User: How can a small helical binder cover a site that mixes charged side chains, exposed leucines and loop backbone? The target is UPF0235 protein AB198_00365, from the Patescibacteria group.

Target sequence: MRIVVKVKPSSKKEGVERLTQSTLDLGLSKEMDVYKVLVKEPPVDGKVNRAVVKALSEYFEVSPSLITLIKGETSKNKVFEILK

Starting minibinder: SDESVADYRAAFERLFRRGIAAMVEIFEEAGVPRGREIAERFFAVLRDLQEERGGRGPPDEEDYVMAYLHLQDEFDVPKEVFQEAVRAVMRLQ

Modelled complex:
């Protein structure tokens, strides 16, 4: 399963929220799973990426090792692959 | 594309030029300030994503969603107007 993640770093609160299709009415050929992820970590030295993986691991109840960053290494908007 | 240019970069530049014009038209019609700047920033994000992949191939749907999400918070553009602009660009591909 691939998901798009909009990251809000340096946030006062942590959380994962699925975005509705009305926020993505872009004429996509298939439905896209998009999540907003709030993390407290600053956007420095991969800290955000690790925090996002941890938050997604907890939200989807899957091992962090099954969550892989595919796109957006240095961007607030990322694509992750989640196995199982 | 067979626009007599076999160069992958030329086709990509043509898409960007047409896409920027399409977005600008929609933003201007809707009264969105700084429409050209927003359109240029959208395509700059798309270009960065392609560079991450080694500069190959046109943007895919994930790239368009990422660029849209990147900029939706940065400029005060009505959601429906921005989505219309992105749909117009995607139809050029």
């Amino acid at each position: 399963m691939r998901i798009v993640v909009k990251v809000k770093p340096s946030s006062k609160k942590e959380g994962v929220e699925r975005l509705t299709q009305s926020t993505l009415d872009l004429g996509l050929s298939k439905e896209m799973d998009v999540y907003k992820v709030l993390v407290k970590e600053p956007p420095v030295d991969g800290k955000v990426n690790r925090a996002v993986v941890k938050a997604l691991s907890e939200y989807f109840e899957v091992s962090p090792s099954l969550i892989t960053l595919i796109k957006g290494e240095t961007s607030k908007n990322k694509v992750f692959e989640i196995l199982k | 594309s067979d626009e007599s240019v076999a160069d992958y970069r030329a086709a990509f530049e043509r898409l960007f030029r047409r896409g920027i014009a399409a977005m600008v038209e929609i933003f201007e019609e809707a009264g969105v300030p700084r429409g050209r700047e927003i359109a240029e920033r959208f395509f700059a994000v798309l270009r960065d994503l392609q560079e991450e992949r080694g500069g190959r191939g046109p943007p895919d749907e994930e790239d368009y969603v990422m660029a849209y999400l990147h900029l939706q918070d940065e400029f005060d553009v009505p959601k429906e107007v921005f989505q219309e602009a992105v749909r117009a660009v995607m139809r050029l591909q």

Model: It has to bury nonpolar surface while giving polar groups partners to replace the water they lose. Every structure and binding verdict here comes from prediction rather than measurement. Each mutant is built on, and compared with, the parent, meaning the best design so far.

User: What do the binder changes E61->Q and Y68->K do?

Model: They are expected to hurt, so the parent stays. In helix 3, E61 hydrogen-bonds to the backbone and side chain of target S29, whereas Q61 only touches target L28. Position 68 moves from target L26 to L24. A neutral amide may hold this loop less well, though either change could be responsible.

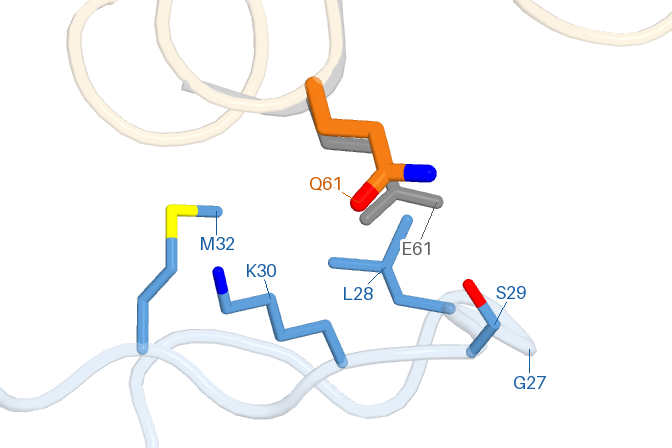
E61->Q near target L28 and S29, with the old side chain gray, the new one orange and target residues blue. Only one of the repeated predictions is pictured each time, with dashes for its possible hydrogen bonds; the discussion ignores those that don't recur across predictions.

User: And M66->I with H70->T?

Model: This mutant outperforms in silico and becomes the parent. I66 keeps methionine's contacts with target K71, N77 and V79, dropping K78, and T70 preserves the hydrogen bond to N77. Binder V65 and L69 now reach target L24. The compact side chains may let helix 3 settle better.

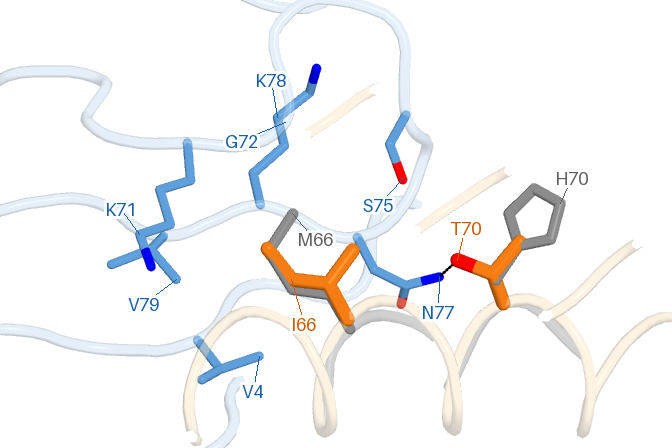
M66->I and H70->T beside target K71, N77 and V79.

User: What about E61->R and D63->E?

Model: The calculation disfavors them. R61 gives up target L28 and S29 and only grazes K30, while E63 retains the salt bridge to target K71. That suggests the charge reversal is the costlier change.

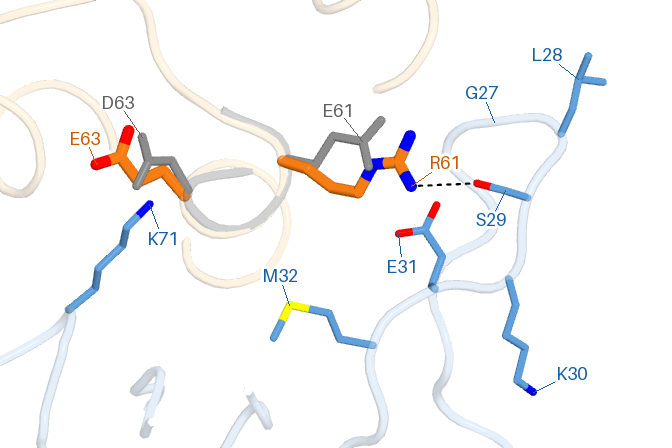
E61->R and D63->E with target S29, K30 and K71.

User: How do V65->T and R87->Y fare?

Model: They are predicted to be tolerated, with no clear gain, and are not kept. T65 trades valine's contacts with target V4, L24, L28 and M32 for T23. In helix 4, Y87 still touches target L26 and hydrogen-bonds to the D25 backbone, so tyrosine may cover arginine's role.

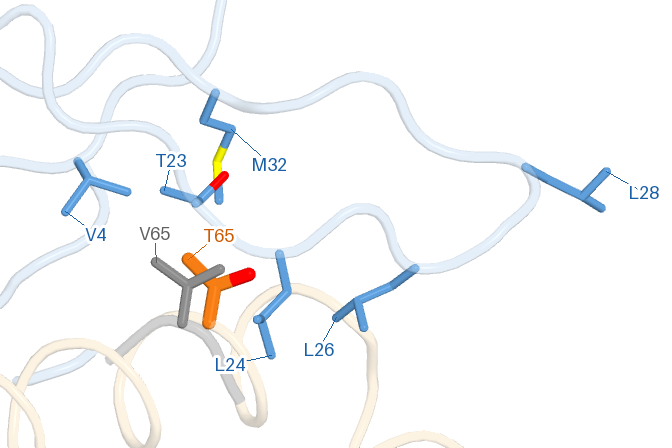
V65->T among target V4, T23, L24, L28 and M32.

User: Suppose we combine E52->M and E62->F?

Model: The pair underperforms in silico. In helix 2, M52 loses the hydrogen bonds to the backbone of target G72 and E73. F62 lies against much the same surface as glutamate, plus target V4, but cannot form its salt bridges to target R2 and K71. Added packing apparently fails to repay the polar losses.

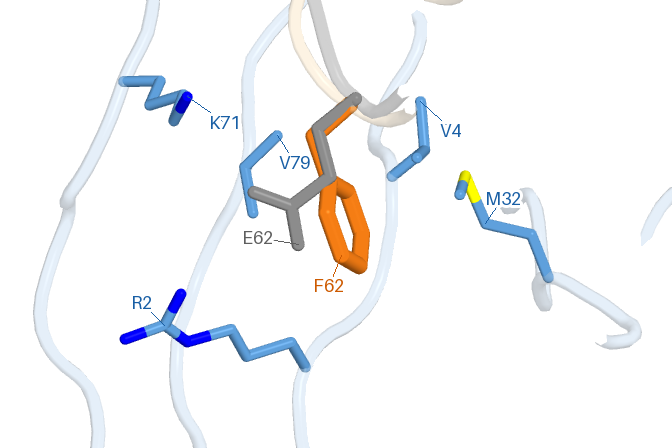
E62->F beside target R2, V4, M32, K71 and V79.

User: What happens with L49->V and E61->L?

Model: They are predicted to be very damaging. V49 rests on target K71, which leucine only brushed. L61 touches target L26, L28, K30 and M32 but forfeits the S29 hydrogen bonds, which may matter more than broad nonpolar contact.

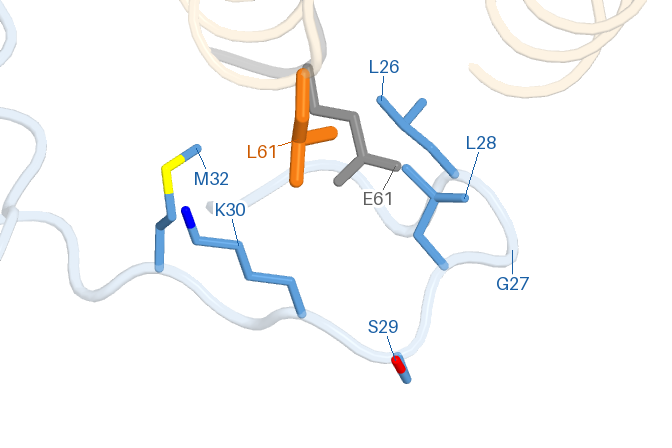
E61->L near target L26, L28, S29 and M32.

User: And D60->L with V86->T?

Model: This mutant is far inferior by the score. Binder loop residue 60 loses its salt bridge to target K71, and binder E52 releases target G72 and E73. T86 still meets target L26, but brings a hydroxyl to a greasy contact. Either change could contribute.

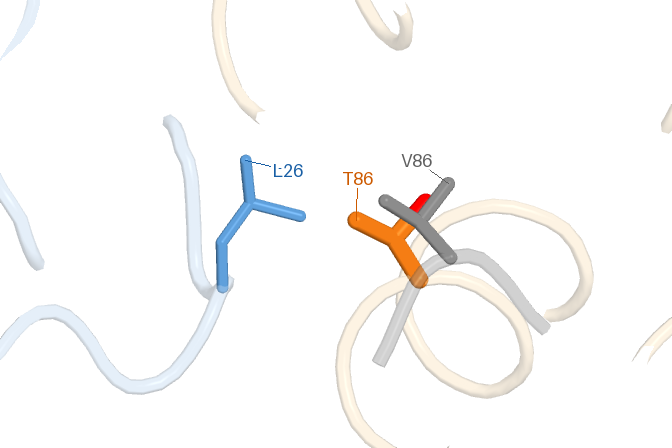
V86->T next to target L26.

User: How about S4->D and E61->D?

Model: The calculation rates them about level with the parent, which stays. Position 4 makes no lasting target contact in either form. D61 keeps target L28 and the S29 hydrogen bonds, suggesting that a shorter carboxylate can serve.

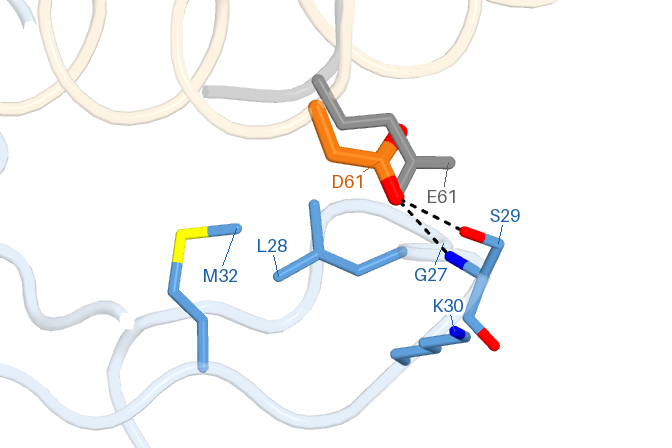
E61->D beside target L28 and S29.

User: What comes of E62->I and T70->L?

Model: They are expected to hurt badly. I62 touches target M32 and K71 without the salt bridges to R2 and K71, and L70 loses the hydrogen bond to target N77. Binder E52 also leaves its backbone partners. Both changes put hydrocarbon where polar pairing seems useful.

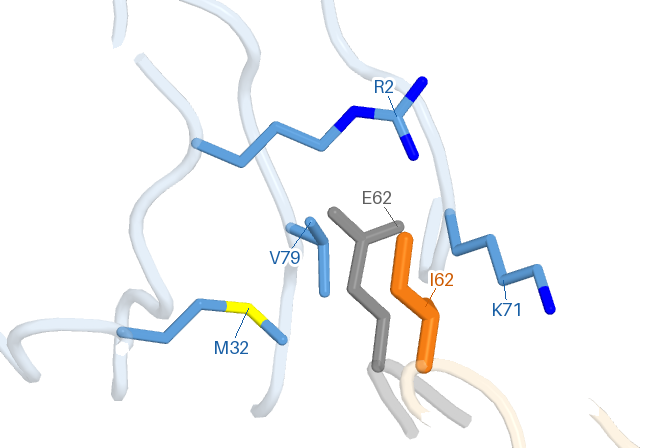
E62->I with target R2, M32, K71 and V79.

User: And V32->A together with E61->D?

Model: These are predicted to be neutral and are not carried forward. Neither valine nor alanine at binder position 32 engages the target. D61 again hydrogen-bonds to target S29, supporting the idea that the acid matters more than its length.

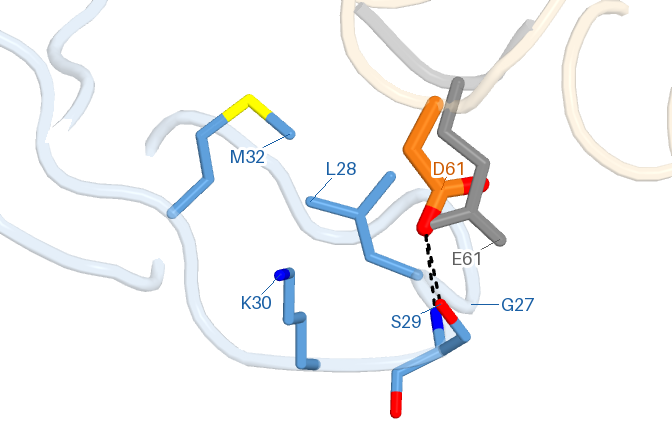
E61->D near target L28, S29 and K30.

User: What do D7->A and F16->R do?

Model: They are favored by the calculation, and both enter the parent. These helix 1 positions have no persistent target contact before or after, so the interface contacts do not explain the gain.

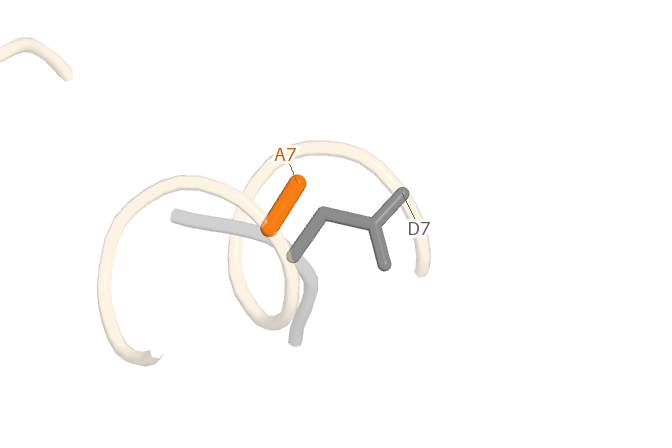
D7->A, with no target residue near enough to be drawn.

User: How does L69->V with R87->N compare?

Model: It is inferior by the score. V69 keeps target N77 but swaps L24 for K6. N87, perhaps too short, loses target L26 and the bond to the D25 backbone. Binder E61 also loses its backbone bond to target S29, and binder E62 its salt bridge to target K71.

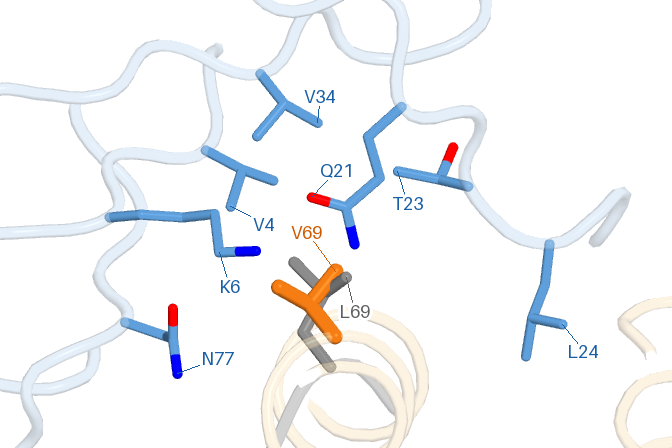
L69->V among target K6, L24 and N77.

User: What about L49->V and R87->F?

Model: The calculation strongly disfavors them. V49 again leans on target K71, while F87 loses the bond to target D25 and scarcely reaches L26. Phenylalanine lacks the hydroxyl of the tolerated tyrosine, which may matter, but V49 also appears in an earlier large drop.

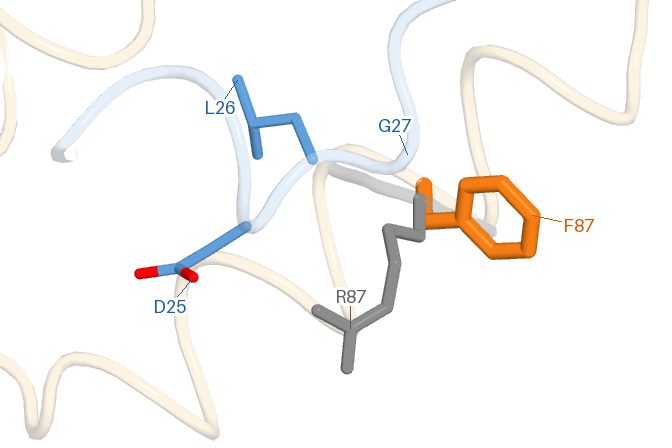
R87->F beside target D25, L26 and G27.

User: And T70->I with M90->F?

Model: This mutant underperforms by a wide margin in silico. F90 settles against target L26 and L28, which methionine only skimmed. However, I70 touches target N77 without threonine's hydrogen bond, and binder E61 loses target S29. The ring may disturb that loop, or the missing hydroxyl may be the cost.

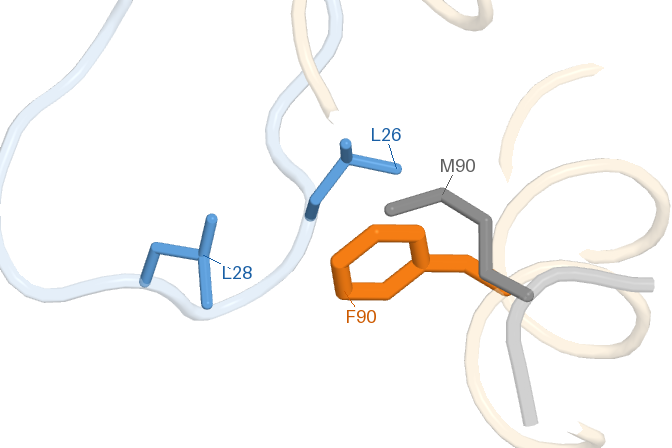
M90->F with target L26 and L28.

User: What follows from E62->K and Y68->L?

Model: They are predicted to be severely damaging. K62 retains only target M32, and its positive charge is probably repelled by the former salt-bridge partners, target R2 and K71. L68 keeps target L26 but loses L24, and the hydrogen bonds from binder E52 disappear.

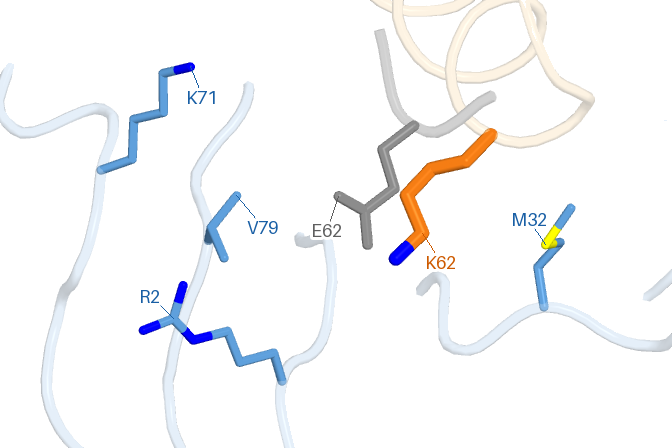
E62->K near target R2, M32 and K71.

User: How do L49->Y and D73->E turn out?

Model: They are expected to hurt. Where leucine hardly met the target, Y49 lies on target K71 and G72 and hydrogen-bonds to S75 and the N77 backbone. Binder E73 keeps the salt bridge to target K6 and adds K76. These gains leave the result unexplained, although binder L69 and Q83 lose target L24 and S22, respectively.

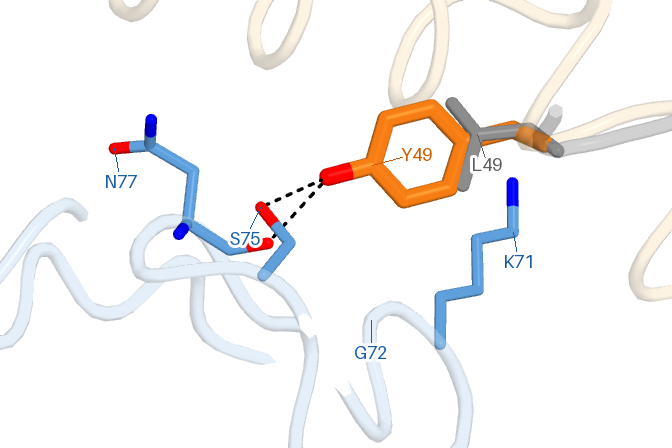
L49->Y beside target K71, G72, S75 and N77.

User: What about E62->W and L69->N?

Model: They are heavily disfavored by the calculation. W62 spreads over target R2, V4, M32, K71 and V79, but the salt bridges are gone. N69 shifts from target L24 to K6, and binder E61 lets go of target S29. Bulk again seems a poor substitute for charge.

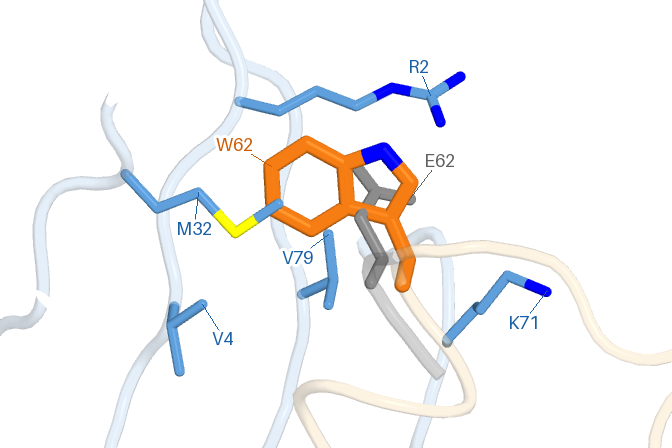
E62->W among target R2, V4, M32, K71 and V79.

User: And Y68->A with F82->L?

Model: The pair is predicted to be advantageous and is kept. A68 nearly abandons tyrosine's contacts with target L24 and L26, while L82 reaches L24, where phenylalanine had no stable contact. Binder K79 also meets that leucine, and binder D73 gains a hydrogen bond to target N77. Removing both rings may give target L24 room against helix 4.

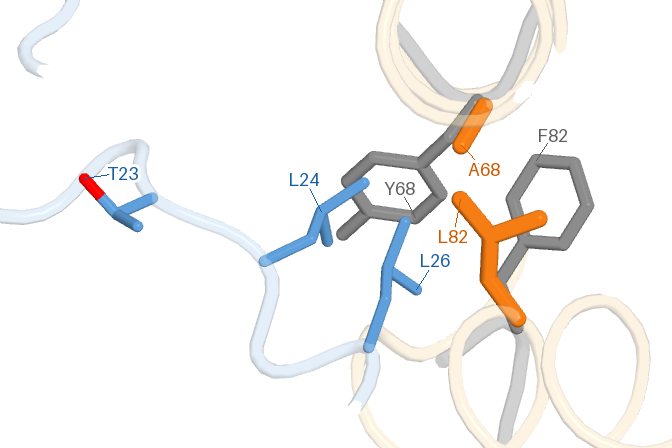
Y68->A and F82->L near target T23, L24 and L26.

User: Which design comes out best overall?

Model: The one carrying D7->A, F16->R, M66->I, Y68->A, H70->T and F82->L. It is far superior to the start by the score, and its interface is modelled with confidence.

Final sequence: SDESVAAYRAAFERLRRRGIAAMVEIFEEAGVPRGREIAERFFAVLRDLQEERGGRGPPDEEDYVIAALTLQDEFDVPKEVLQEAVRAVMRLQ

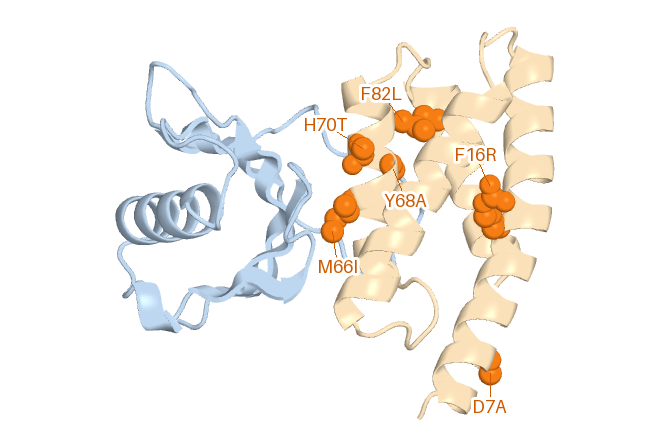
The whole final complex, with the target pale blue, the binder pale orange and side chains that differ from the start as orange spheres.

User: So what does this target want from a binder?

Model: The predictions favor acids facing its basic strands: binder E62 between target R2 and K71, binder D60 and D63 at K71, and binder D73 at target K6. They also favor hydrogen bonds, from glutamate or aspartate at 61 to target S29, from E52 to the target G72 and E73 backbone, from T70 to target N77, and from arginine or perhaps tyrosine at 87 to the target D25 backbone.

For nonpolar contact, they favor aliphatic side chains: V65 on target V4 and L28, I66 on target V79, L69 and L82 on target L24, and V86 on target L26, with a small residue at 68 alongside L82.

Because the changes come in pairs, each single preference is an inference. With that caution, the predictions argue against removing the acids at 60 to 62, putting hydrocarbon at 70, replacing L49 with valine or tyrosine, shortening L69, or trading a hydrogen bond or salt bridge for extra nonpolar bulk.